Q: The target is a histidine kinase/HSP90-like ATPase domain-containing protein from Nocardiopsaceae.

Target sequence: MNESLTVPASAAMVPVVRHGVAALLAGFDRVDDAELIASELVTSAVRASTGAITVGVTDTGTVRIKVTDQRGHRPRRAGDFAVDEDAPDGLGLCSTLADAMGATCFRSGDYTTWAELSPGPALH

Starting nanobody, numbered sequentially along the chain: QVQLQESGGGLVQAGGSLRLSCAASGNLSSLFFQGWYRQAPGKEREFVAGIFSSGDIIYADSVKGRFTISRDNAKNTVYLQMNSLKPEDTAVYYCAVVPIKRSSDSGNGFYWGQGTQVTVSS

Here is the predicted structure of the unmutated complex.
């Protein structure tokens, strides 16, 4: 599964995105964690973005939630992108719940934050 | 492209009822969410109610128990039944549509209606 939705950078859209992520991941045993992560990522993006926000959800056995906004944090050196190593400091709930997370700024001014969740332990 | 046509607004006394309609037309194959927002003078646009393609429904706390959202899939039309209306419900009500995409297309992937005025007198 690989789906995305684009919404304006408005706090009024957070309930739509939060519930939409939960609906896309129906049956995922960590859907509650995914919902909280999506809410925090989108809320952060709403505060920072000057344009629309795109929320992507993929599931290939590991769930990834990706939020792209237009906050204008561009790479300082020549190159198409750079990792923002400070992102986990501002997204404490995401860093607590997610199995992995990161953020990337692009030369275009786009800024992508992502979090990954593996399903819970399997039982024999 | 998606076009939205809202109807059903008007003037009603407190305690009364109205039913809003939002008909969607155009390229509808990817509709994911249809819903209602409202904006009172001097306030930000706020969420009211919405329905997802799954059939899941969400309501703002301020309208739970008084408003009911429903959808006629054959007509691609979403209805908002508003009962027990209060003066605080006075606002312009906007229909919204958010499609789902498989690509990272740039630009606006959501649509607003023109708005329909709801006025609740005491």
């Amino acid at each position: 599964m690989n789906e995305s939705l684009t919404v304006p950078a408005s706090a009024a859209m957070v309930p739509v995105v939060r519930h939409g992520v939960a609906a896309l991941l129906a049956g995922f045993d960590r859907v509650d964690d995914a919902e909280l992560i999506a809410s925090e990522l989108v809320t952060s993006a709403v505060r920072a973005s000057t344009g629309a926000i795109t929320v992507g959800v993929t599931d290939t056995g590991t769930v990834r939630i990706k939020v792209t906004d237009q906050r204008g944090h561009r790479p300082r050196r020549a190159g198409d992108f750079a990792v923002d190593e400070d992102a986990p400091d501002g997204l404490g709930l995401c860093s607590t719940l997610a199995d992995a997370m990161g953020a990337t700024c692009f030369r275009s001014g786009d800024y992508t934050t992502w979090a990954e969740l593996s399903p819970g332990p399997a039982l024999h | 492209q998606v076009q939205l046509q809202e109807s059903g607004g008007g003037l009603v006394q407190a305690g009364g009822s109205l039913r809003l309609s939002c008909a969607a037309s155009g390229n509808l194959s990817s509709l994911f969410f249809q819903g209602w927002y409202r904006q009172a003078p001097g306030k930000e646009r706020e969420f009211v109610a919405g329905i997802f393609s799954s059939g899941d429904i969400i309501y703002a706390d301020s309208v739970k128990g008084r408003f009911t959202i429903s959808r006629d899939n054959a007509k691609n039309t979403v209805y908002l039944q508003m009962n027990s209306l209060k003066p605080e419900d006075t606002a312009v009500y906007y229909c919204a549509v958010v499609p789902i995409k498989r690509s990272s297309d740039s630009g606006n992937g959501f649509y607003w209606g023109q708005g329909t005025q709801v006025t609740v007198s005491s």

A: Every structure and binding outcome here comes from computation, and none has been measured.

Q: Evaluate p.Val98Tyr: predicted to be a better binder, a worse binder, or equivalent?

A: A far worse binder, by prediction. The nanobody's Val98, in CDR3, rests against Leu5 and Val7 on a strand of the target. With tyrosine there, no reliable bound arrangement emerges. The likely reason is size, since a space that suits a small aliphatic side chain may have no room for a phenol ring.

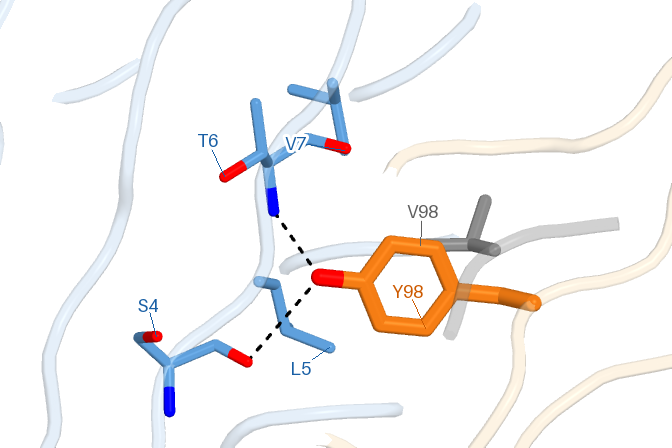
Close-up of p.Val98Tyr with target Ser4, Leu5, Thr6 and Val7, showing the old side chain in gray, the new one in orange and the target's residues in blue. Only one of the repeated predictions is pictured each time, with dashes for its possible hydrogen bonds; the discussion ignores those that don't recur across predictions.

Q: Is the p.Phe32Trp variant a predicted improvement over the running best, which is still the starting design?

A: No, it's a large predicted step backward. Phe32, in the binder's CDR1, lies against Gly20 and Leu24 on a target helix, and the tryptophan variant cannot be placed on the target with confidence. Glycine has no side chain, so a ring can come close to the helix there, but the larger indole may not fit as closely.

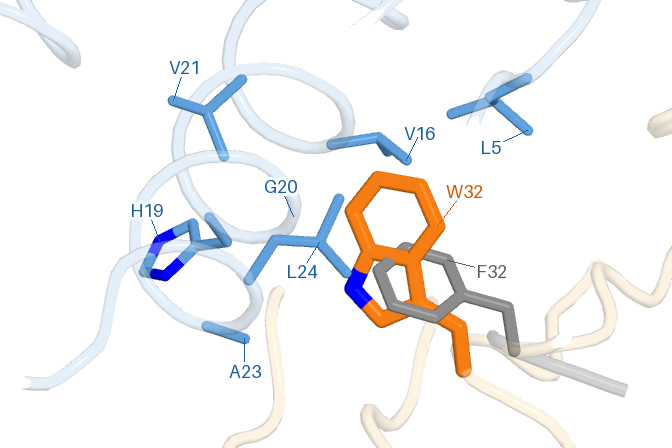
Close-up of p.Phe32Trp with target residues including His19, Gly20 and Leu24.

Q: Is the p.Ile58Leu variant expected to bind the target worse?

A: No, it is expected to bind better, and it becomes the running best. In CDR2, the binder's Ile58 touches Pro15 and His19 of the target helix, while leucine keeps only Pro15. The salt bridge from binder Arg102 to target Glu3 also disappears, so the contacts don't explain the gain. Leucine branches farther from the backbone and may simply sit more comfortably.

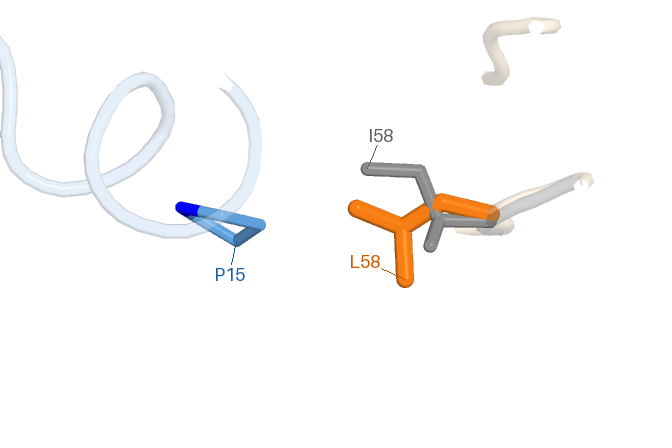
Close-up of p.Ile58Leu with target Pro15, the old binder laid onto the new pose.

Q: Does the p.Val98Ile variant bind the target less well than the running best, as modelled?

A: No, about as well in the model, and it is not carried forward. The binder's Val98 now leans on target Leu5, whereas isoleucine only grazes Leu5, Thr6, Val7 and Val16. Binder framework residues Phe47 and Trp112 gain contact with target Val16 and Met13 respectively, but binder Ser103 loses its hydrogen bond to target Asn2. Position 98 seems to have room for an extra methylene, though not for tyrosine's ring.

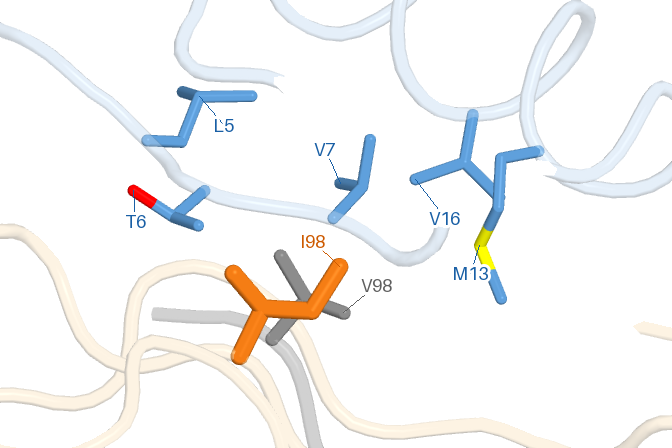
Close-up of p.Val98Ile with target Leu5, Thr6, Val7, Met13 and Val16.

Q: Evaluate p.Phe52Glu: is the prediction better, worse, or equivalent?

A: Much worse predicted binding. The binder's Phe52, in CDR2, covers Val16 and His19 on the target helix, and with glutamate the complex has no dependable structure. Burying a carboxylate against a valine would mean stripping away its water for little return, which probably accounts for the loss.

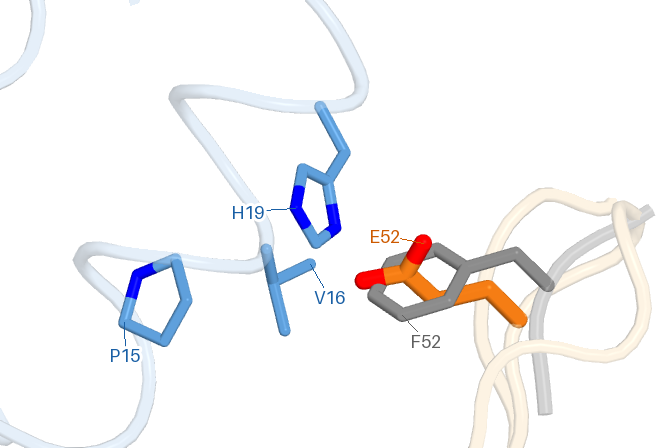
Close-up of p.Phe52Glu with target Pro15, Val16 and His19.

Q: Is p.Phe52Asn + p.Phe110His predicted to improve on the running best?

A: No, it is predicted to fall far behind. The binder's Phe52 meets target Val16 and His19, while its Phe110, in CDR3, spreads over target Thr6, Val7, Pro8 and Ala52. The variant finds no convincing position on the target. Both substitutions bring polar groups to largely nonpolar patches, so either or both could be responsible.

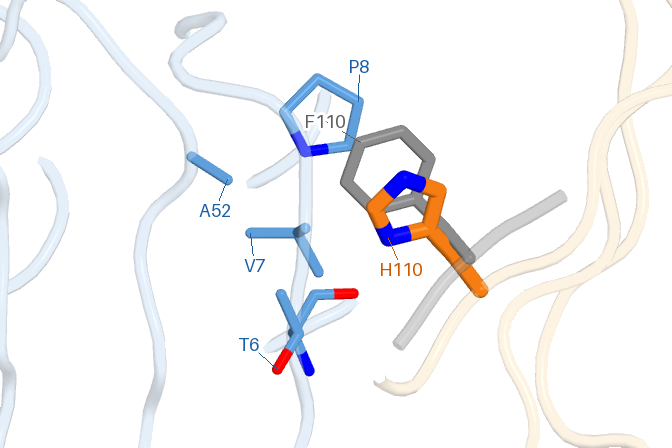
Close-up of p.Phe110His with target Thr6, Val7, Pro8 and Ala52.

Q: Is p.Phe33Pro going to bind the target worse, according to the predictions?

A: Yes, they make it far worse. Phe33, in the binder's CDR1, presses on target Val16, and with proline the way the proteins meet becomes uncertain. Proline offers less nonpolar surface, lacks a backbone NH and restricts the chain, so it may both remove the contact and distort the loop.

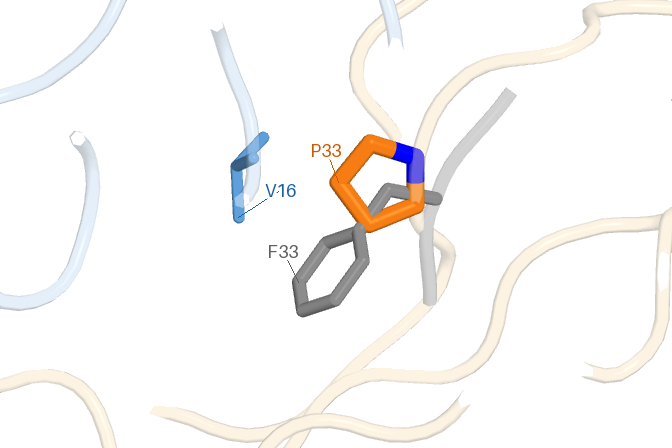
Close-up of p.Phe33Pro with target Val16.

Q: Is the p.Gly109Thr variant modelled as binding less well than the running best?

A: Yes, much less well in the model. The binder's Gly109, in CDR3, only brushes target Thr6, yet the threonine variant yields no trustworthy complex. So light a contact hardly explains the result. Glycine may permit a backbone shape that threonine resists, or there may be no space for a side chain.

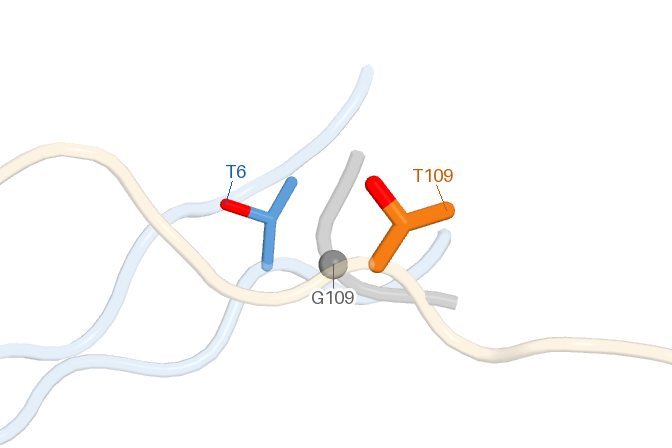
Close-up of p.Gly109Thr with target Thr6.

Q: Evaluate p.Asp56Asn + p.Ile100Leu: better, worse, or equivalent in predicted binding?

A: Far worse in predicted binding. The binder's Asp56, in CDR2, lies against target His19 and hydrogen-bonds to it, and its Ile100, in CDR3, contacts target Glu3 and Leu24. After the substitutions, no binding mode is well supported. Both look conservative, but one removes a charge beside a histidine and the other moves a branch point beside the target strand. Their effects cannot be separated here.

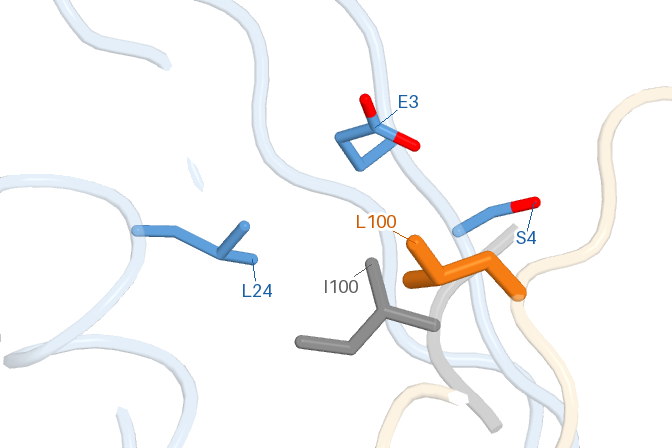
Close-up of p.Ile100Leu with target Glu3, Ser4 and Leu24.

Q: Is p.Leu58Val + p.Ser103His expected to be an improvement over the running best?

A: No, it is expected to be a major setback. The binder's Leu58 sits against target Pro15, and its Ser103, in CDR3, hydrogen-bonds to target Asn2. The variant's placement is too uncertain to read contacts from. Valine might fall short of the proline, or histidine might crowd the end of the strand, but neither is tested alone.

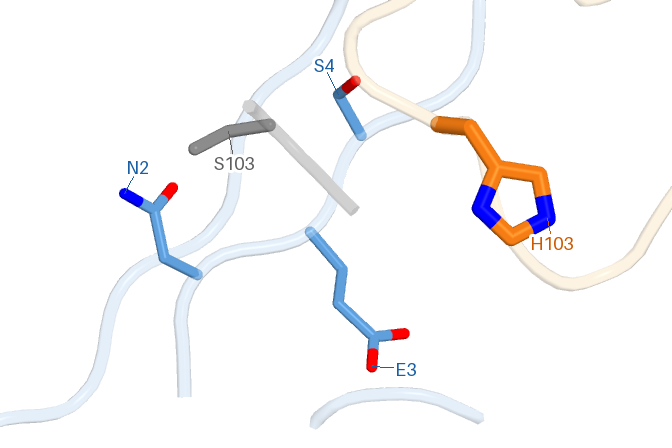
Close-up of p.Ser103His with target Asn2, Glu3 and Ser4, the variant laid onto the earlier design's pose.

Q: Is the p.Phe32Thr variant predicted to bind the target worse?

A: No, about equally by prediction, so the running best stays. The binder's Phe32 touches target Gly20, while threonine holds no lasting contact, and binder Ile100 also slips off target Glu3. The ring therefore seems dispensable in this design. That supports the idea that tryptophan's trouble is excess bulk.

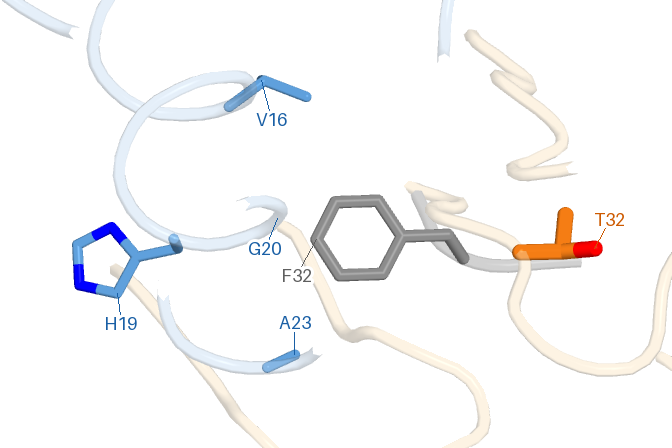
Close-up of p.Phe32Thr with target Val16, His19, Gly20 and Ala23.

Q: Does p.Phe110Leu bind less well than the running best in the predictions?

A: No, it is predicted to bind far better, and it becomes the running best. The binder's Phe110 reaches target Thr6, Val7, Pro8 and Ala52, whereas leucine keeps just Thr6 and Pro8. Elsewhere, binder Tyr37 gains contact with target Pro8, binder Phe47 with target Met13, and binder Arg102 with target Glu3, although binder Asp56 no longer rests against target His19.

Q: How could a smaller side chain help?

A: Plausibly, leucine keeps the patch nonpolar while letting the nanobody's framework settle closer to the target. A residue can touch less itself and still improve the fit around it.

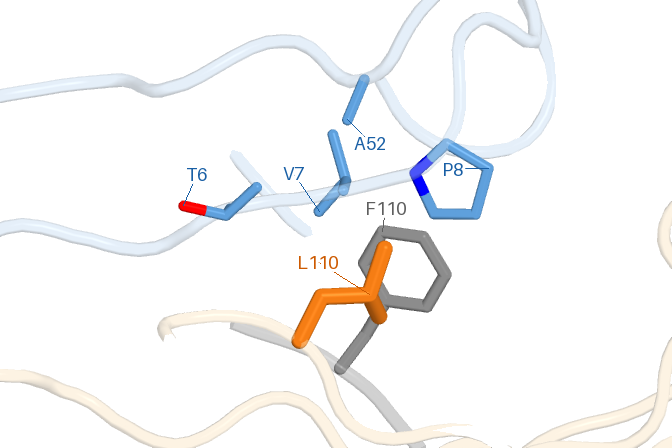
Close-up of p.Phe110Leu with target Thr6, Val7, Pro8 and Ala52.

Q: Evaluate p.Pro99Phe + p.Ser103Ala: a better, worse, or equivalent binder, as computed?

A: A better binder, as computed, and both substitutions join the running best. In the binder's CDR3, position 99 only skims target Ser4 and Leu5, whether it is proline or phenylalanine. Ala103 gives up serine's side-chain hydrogen bond to target Asn2, but stays against that residue and keeps the hydrogen bond between their backbones. Binder Leu110 also picks up target Val7. The loop may lie better along the strand, though neither substitution can be credited alone.

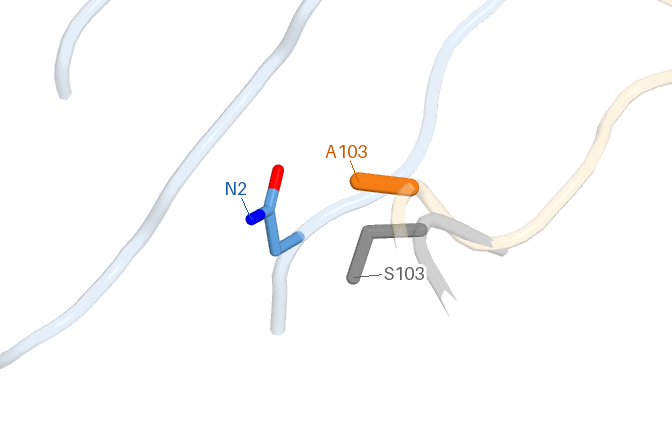
Close-up of p.Ser103Ala with target Asn2.

Q: Is the p.Phe32Glu variant a predicted improvement over the running best?

A: No, it's a predicted step backward. In this design, the binder's Phe32 nestles against target Leu5, His19 and Gly20. Glutamate trades those contacts for a hydrogen bond to His19. Since neutral threonine is tolerated in an earlier design, the cost may come from putting a charge near a nonpolar surface, though the ring may also matter more now.

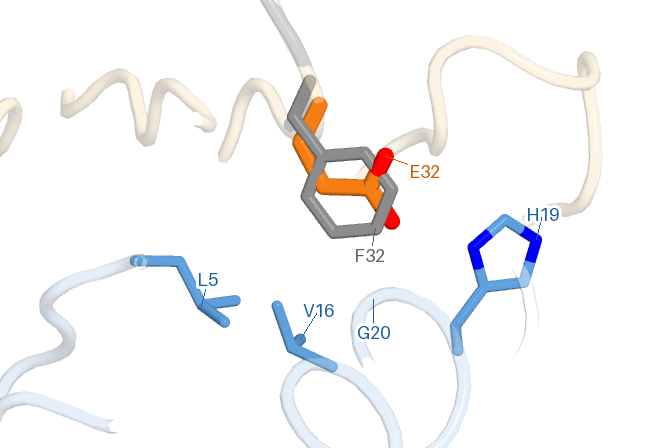
Close-up of p.Phe32Glu with target Leu5, Val16, His19 and Gly20.

Q: Is p.Phe52Leu expected to bind the target worse?

A: No, about equally in the prediction, and it is not kept. Leucine at binder position 52 covers target Val16 and His19, just as phenylalanine does. Binder Phe33 gains contact with target Met13 and binder Tyr37 hydrogen-bonds to target Ser10, while binder Leu110 loses target Val7. Taken with the glutamate variant and the paired asparagine variant, this suggests that the position needs nonpolar bulk, which need not be aromatic.

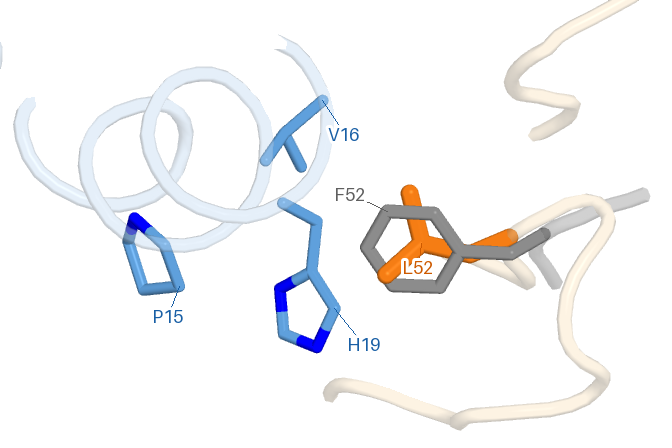
Close-up of p.Phe52Leu with target Pro15, Val16 and His19.

Q: Which design is best overall?

A: The one carrying p.Ile58Leu + p.Pro99Phe + p.Ser103Ala + p.Phe110Leu. It is predicted to bind far better than the starting nanobody, and its interface is modelled with confidence.

Final sequence: QVQLQESGGGLVQAGGSLRLSCAASGNLSSLFFQGWYRQAPGKEREFVAGIFSSGDILYADSVKGRFTISRDNAKNTVYLQMNSLKPEDTAVYYCAVVFIKRASDSGNGLYWGQGTQVTVSS

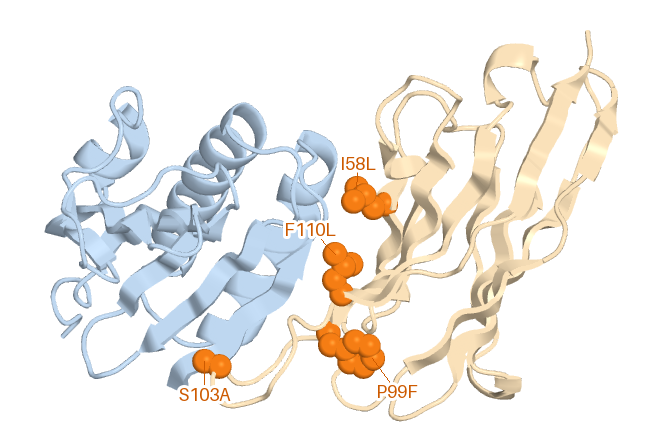
The whole final complex, with the target in pale blue, the binder in pale orange and the side chains that differ from the start as orange spheres.

Q: What does this target want from a binder?

A: The predictions favor nonpolar cover for its helix and backbone pairing with its N-terminal strand. On the helix, binder Phe33 and Phe52 cover target Val16, with Phe52 also reaching His19, and leucine serves equally at 52. Binder Phe32 meets target Leu5, His19 and Gly20, though threonine passes there in an earlier design. Leucine is preferred to isoleucine at binder position 58. The framework contributes too, with Tyr37, Phe47 and Trp112 together covering target Pro8, Ala12 and Met13.

Along the strand, binder Lys101 and Ala103 form backbone hydrogen bonds with target Ser4 and Asn2 respectively, while binder Ile100 meets target Glu3 and binder Asn108 hydrogen-bonds to target Thr6. Modest aliphatic side chains suit this stretch: valine or isoleucine at binder position 98, near target Leu5 and Val7, and above all leucine at 110, against target Thr6, Val7 and Pro8.

The predictions disfavor oversized rings at binder positions 32 and 98, glutamate at 32 or 52, proline at 33 and threonine in place of Gly109. Throughout, they appear to reward a comfortable fit more than any added contact.